# Mutating a nanobody against a Polaribacter alpha/beta hydrolase

Target, an alpha/beta hydrolase from Polaribacter (possibly a single domain of it): VFAKPMQSFWYSWMLLNPVEEIKKLNIPILIINGDKDLQVRIKDAETLHAANSKSKLVIIKNMNHVLKDIQKEEDNLSSYYSSAYPISEKLIETIDSFIKK

Starting nanobody: EVQLVESGGGLVQPGGSLRLSCAASGFTFSDGSMAWFRQAPGKEREGVSGIRPGGGNTYYADSVKGRFTISSDNAKNTVYLQMNSLRPEDTAVYYCARTDAVILKGDFEGLYDYWGKGTLVTVSS

The site centred on a target strand, K56 to I59, with helices and loops around it. The nanobody's CDR3 ran along this strand, pairing backbones through V102 and L104, while F108 lay against a largely hydrophobic patch beside it. R52 of CDR2 and three CDR3 aspartates formed salt bridges.

Every verdict on binding came from a computed assessment of a modelled interface, so neither structures nor outcomes were measured. Numbering is sequential along each chain, without antibody insertion codes. Target residues are labelled as such, and all others belong to the nanobody.

## The strand edge and its flanking charges

In silico, the affinity of the V102I/G110S mutant was on par with that of the starting design. Isoleucine, beta-branched like valine, kept the backbone hydrogen bond and packing with target I59. Further along CDR3, serine only grazed target E93 and S97, where glycine had grazed E93. The salt bridge from D100 to target K90 disappeared. Neither mutation was kept.

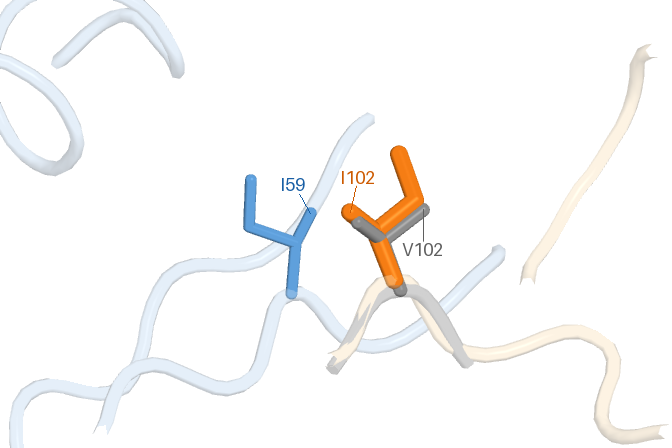
V102I beside target I59, with the old side chain in gray, the new one in orange and target residues in blue. Here and below, any dashes link polar atoms that lie close in one sampled model; the description keeps to bonds found in a majority of the models.

The complex with V102Y was predicted to be far looser than with the starting design, still the best design so far. Valine had fitted against target I59, but the tyrosine mutant could not be placed reliably. Since isoleucine had been tolerated, the position probably had room for an extra carbon but not an aromatic ring.

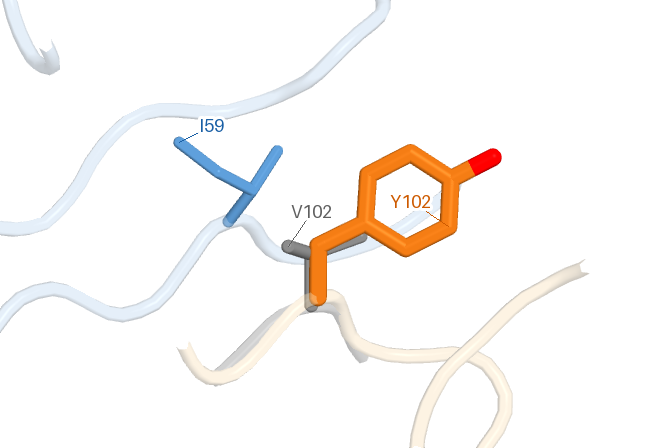
V102Y and target I59.

R52N, in CDR2, was expected to weaken the complex and was discarded. Arginine had formed a salt bridge with target E46. No dependable binding mode emerged for the mutant, but asparagine is shorter and uncharged, so loss of that ion pair was the likely cause.

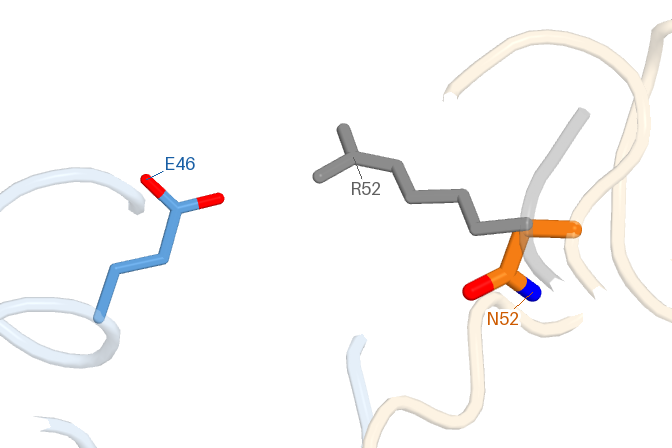
R52N and target E46.

The computed call for D107T/D113E was a large loss of binding. In CDR3, D107 had held target K101 through a salt bridge and a backbone hydrogen bond, and D113 had paired with target K90. Threonine removed one charge and glutamate lengthened the reach of the other. With the docking uncertain, neither could be blamed alone, and both were dropped.

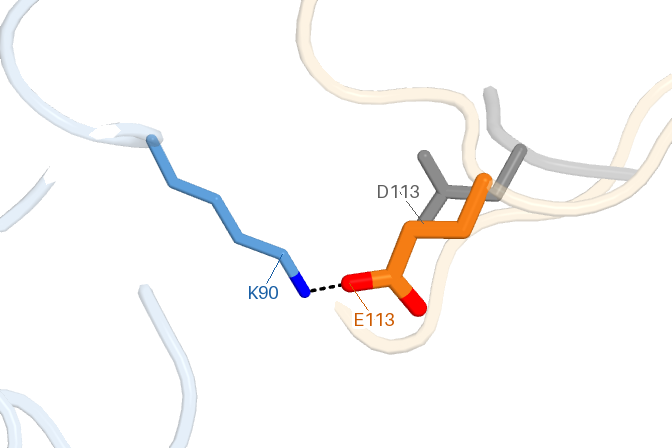
D113E and target K90.

Predicted affinity following D100Y was much lower. This CDR3 aspartate had rested against target K61 and formed a salt bridge with target K90, whereas the mutant had no trustworthy placement. A bulky, neutral ring presumably suited the space between two lysines poorly. D100 stayed.

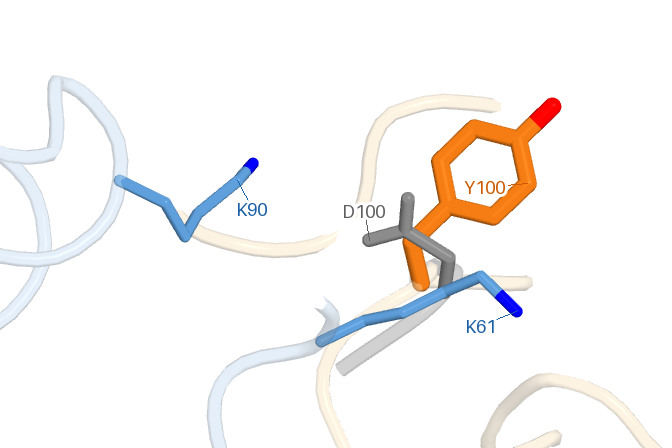
D100Y with target K61 and K90.

## Along CDR3 and across to CDR1

Compared with the best design so far, A101Y produced far looser modelled binding and was rejected. Alanine had only brushed target V58 and I59, yet with tyrosine the model could not settle on a complex. A residue with little contact may still lie where there is no room for more.

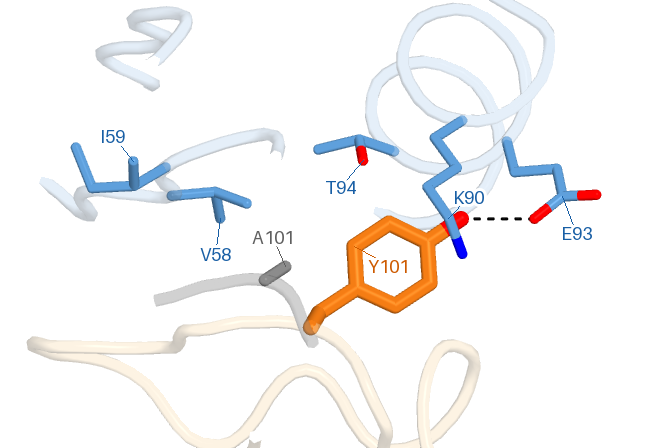
A101Y with target V58, I59, K90, E93 and T94.

The affinity of the L104S/K105I mutant declined in silico. Serine kept the backbone pairing with target L57 and added a hydrogen bond to that backbone, but lost leucine's packing on target H49. Isoleucine still touched target K56, but gave up lysine's contact with target H49 and its hydrogen bond to the backbone of target S53.

Elsewhere, D107 gained a salt bridge with target K56 and F108 reached target S97, while D100 lost its bridge to target K90. The losses around target H49 and S53 may have outweighed the gains, though the two mutations could not be separated. Neither was retained.

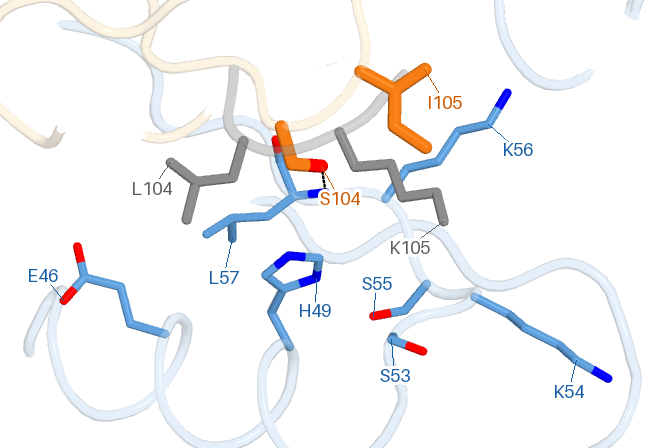
L104S and K105I with target H49 and the stretch from S53 to L57.

The complex bearing D107G was likely to be far looser than that of the best design so far. Glycine removed the carboxylate that had paired with target K101, and may also have made the loop more flexible. The mutant's position on the target was unresolved, and it was set aside.

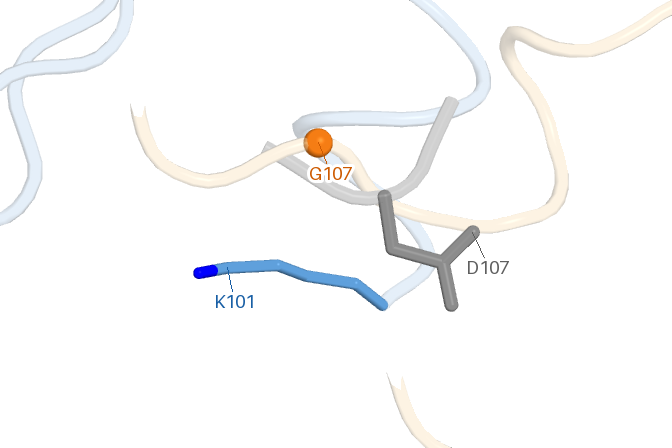
D107G and target K101.

I103N was expected to weaken the complex greatly and was not adopted. Isoleucine had lain against target V58, between the two CDR3 residues that paired with the strand. No reliable arrangement was found with asparagine. A polar amide is a poor partner for valine and favors extended backbone less, either of which could have mattered.

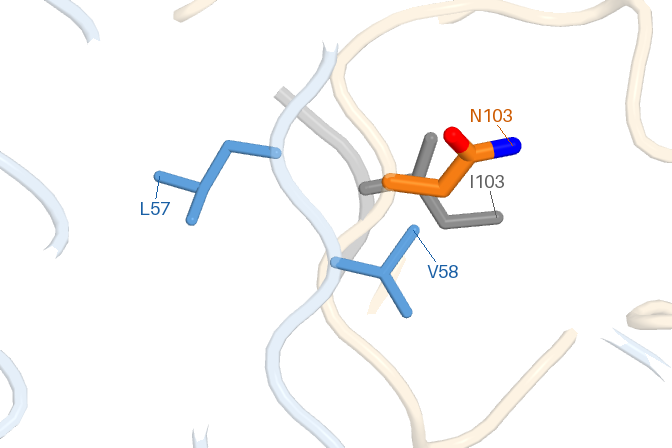
I103N with target L57 and V58.

For D107S, the predicted call was a large loss. Serine can form hydrogen bonds but cannot replace the salt bridge to target K101, and the binding mode was left in doubt. Threonine, glycine and serine all lacked aspartate's charge, suggesting that the charge was what counted. D107 remained.

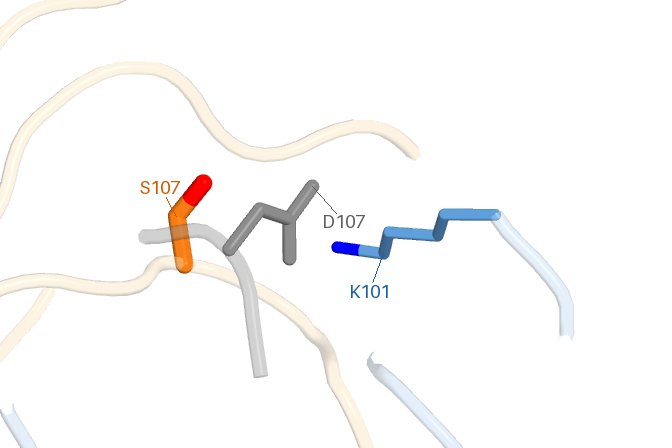
D107S near target K101, with the mutant laid onto the earlier design's pose.

Computed affinity following D31K/G106W was much lower, and both mutations were abandoned. D31 in CDR1 had only skimmed target K61, as G106 in CDR3 had target K56. Lysine might have repelled target K61, or tryptophan might have distorted a turn that needed glycine. Without a credible complex, these explanations could not be told apart.

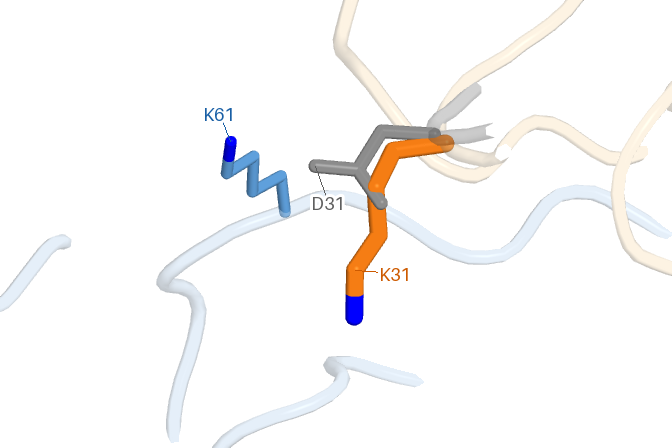
D31K near target K61, with the mutant superposed on the earlier design's pose.

## Around target H49 and K61

Against the starting design, L104E produced tighter predicted binding and became the best design so far. Like leucine, glutamate packed on target H49 and L57 and kept the backbone pairing with the latter, while I103 lost its packing on target V58. These contacts did not explain the gain. A carboxylate may simply have suited the neighbouring histidine.

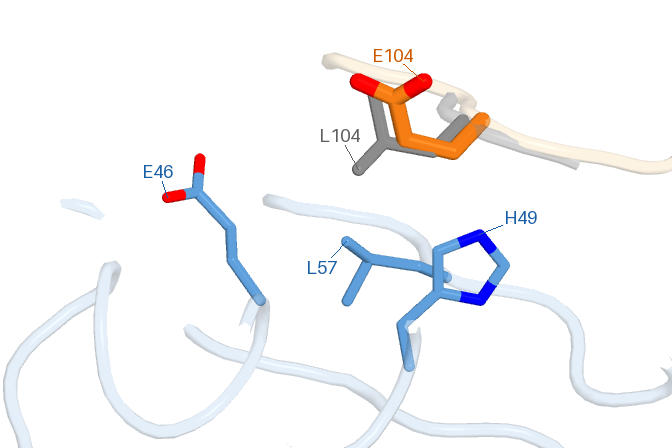
L104E with target E46, H49 and L57.

In silico, E104D/G110P improved affinity over the L104E design, and both mutations were carried forward. The shorter aspartate kept glutamate's contacts and added a hydrogen bond to target H49. Proline packed against target S97, where glycine had offered only a glancing touch on target E93, and may have stiffened the loop. F108 picked up contact with target F98, while L111 left target V58. Either mutation, or both, could have supplied the gain.

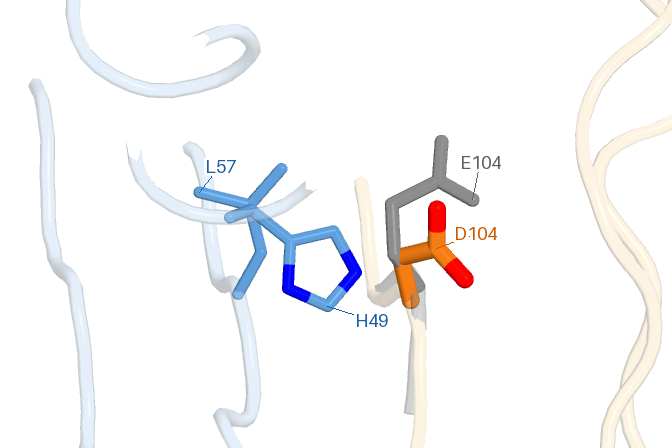
E104D with target H49 and L57.

The complex with D100E was likely no different in strength from that of the best design so far. By this stage D100 touched target K61 without bridging to target K90. Glutamate kept that contact and added a salt bridge with target K61, but exposed ion pairs often gain little over their interactions with water. Aspartate was retained.

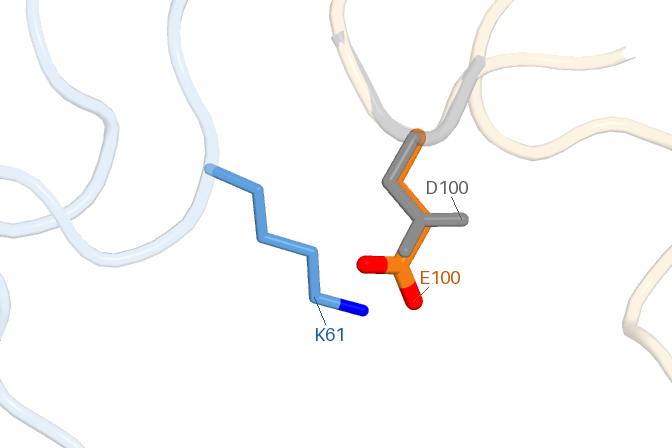
D100E and target K61.

A101E was expected to weaken the complex severely and was discarded. Alanine had made only faint contact with target V58 and I59, and the glutamate mutant could not be docked with confidence. As with tyrosine, crowding was a plausible cause, perhaps compounded by placing a charge against hydrophobic residues.

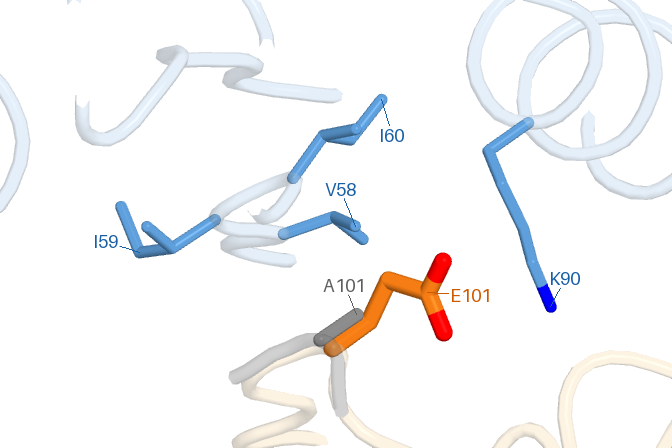
A101E with target V58, I59, I60 and K90.

## The target loop and adjoining strand

The modelled call for K105N was a gain, making it the best design so far. Lysine had hydrogen-bonded to the backbone of target S53 and leaned on target K56. Asparagine bonded to the backbones of target S53, K54 and S55, and its own backbone bonded to target K56.

A short amide can both donate and accept hydrogen bonds, which probably suited this loop, and it removed a positive charge near the target's lysines. The isoleucine tried earlier had no polar group to offer the loop.

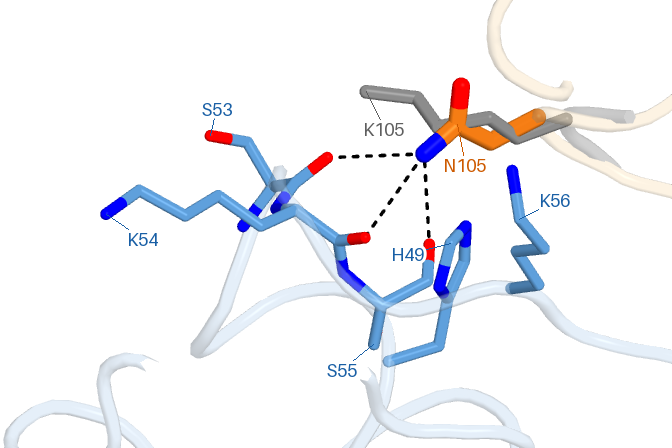
K105N with target H49, S53, K54, S55 and K56.

Predicted affinity following A101Y/L111Q was far lower, and neither mutation was kept. A101 had just reached target I59, and L111 had packed against target K90. The mutant gave no convincing complex. Tyrosine alone had caused a large predicted loss earlier, so little could be concluded about glutamine at 111.

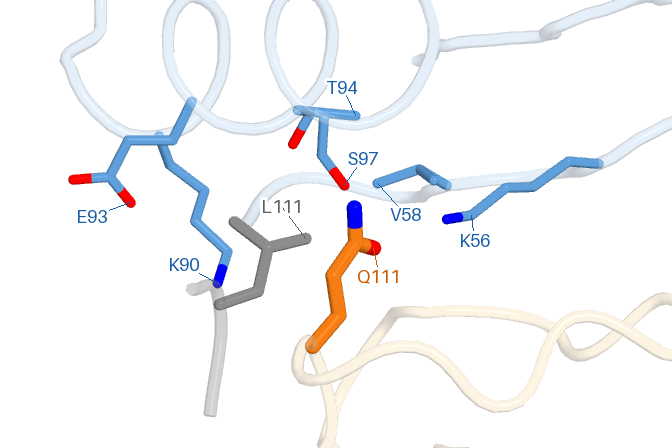
L111Q with target K56, V58, K90, E93, T94 and S97.

V102I, compared with the best design so far, produced equivalent computed binding. Isoleucine reproduced valine's backbone hydrogen bond and packing with target I59. Tested alone, the extra carbon appeared to fit without adding anything useful, and valine stayed.

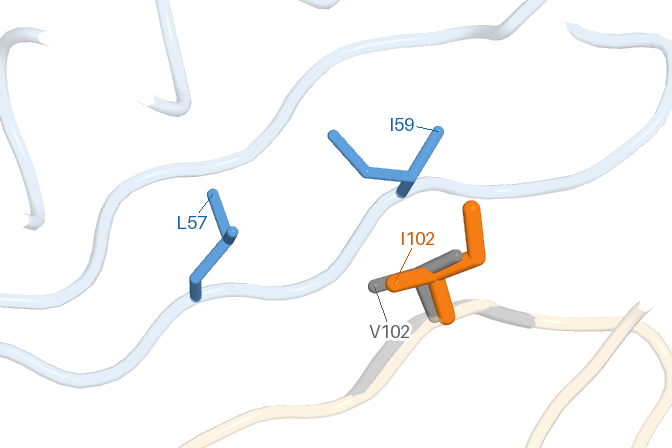
V102I with target L57 and I59.

In silico, A101E lowered affinity sharply relative to the K105N design and was rejected. Alanine's light touch on target I59 gave way to an undetermined binding mode. The same result in two backgrounds supported the inference that this position needed a small side chain.

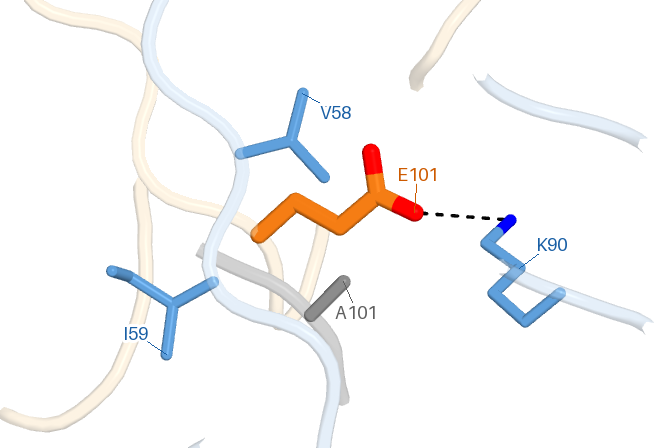
A101E with target V58, I59 and K90.

## The complex as a whole

The best design overall carried L104D, K105N and G110P. It was predicted to bind far better than the start, although its modelled interface was only moderately confident.

Final nanobody: EVQLVESGGGLVQPGGSLRLSCAASGFTFSDGSMAWFRQAPGKEREGVSGIRPGGGNTYYADSVKGRFTISSDNAKNTVYLQMNSLRPEDTAVYYCARTDAVIDNGDFEPLYDYWGKGTLVTVSS

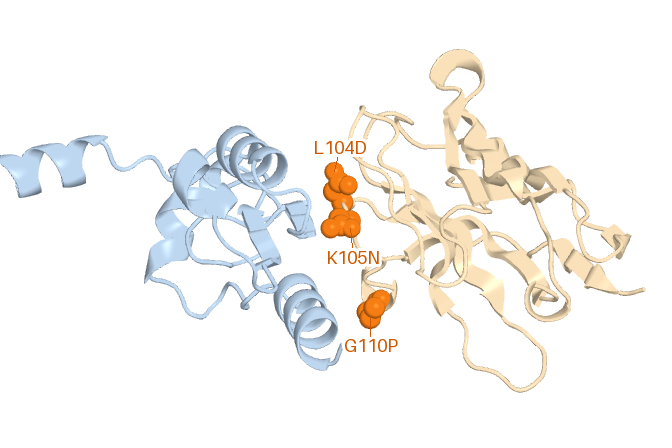
The whole final complex, with the target in pale blue, the nanobody in pale orange and side chains that differ from the start as orange spheres.

The predictions favored a CDR3 that paired with target I59 and L57 through the backbones of positions 102 and 104. They favored valine or isoleucine at 102, isoleucine over asparagine at 103, an acid at 104 beside target H49, and asparagine at 105 to bond with the target loop. Proline at 110 accompanied a gain but was never tested alone. F108, never mutated, covered target L30, K56, V58, T94, S97 and F98, while L111 rested on target K90.

Around this core, the predictions favored complementary charges: R52 for target E46, D107 for target K101 and either acid at 100 near target K61. D113 paired with target K90, although its contribution was not isolated. They argued against tyrosine at 100 to 102, enlarging A101, and replacing R52 or D107 with neutral residues.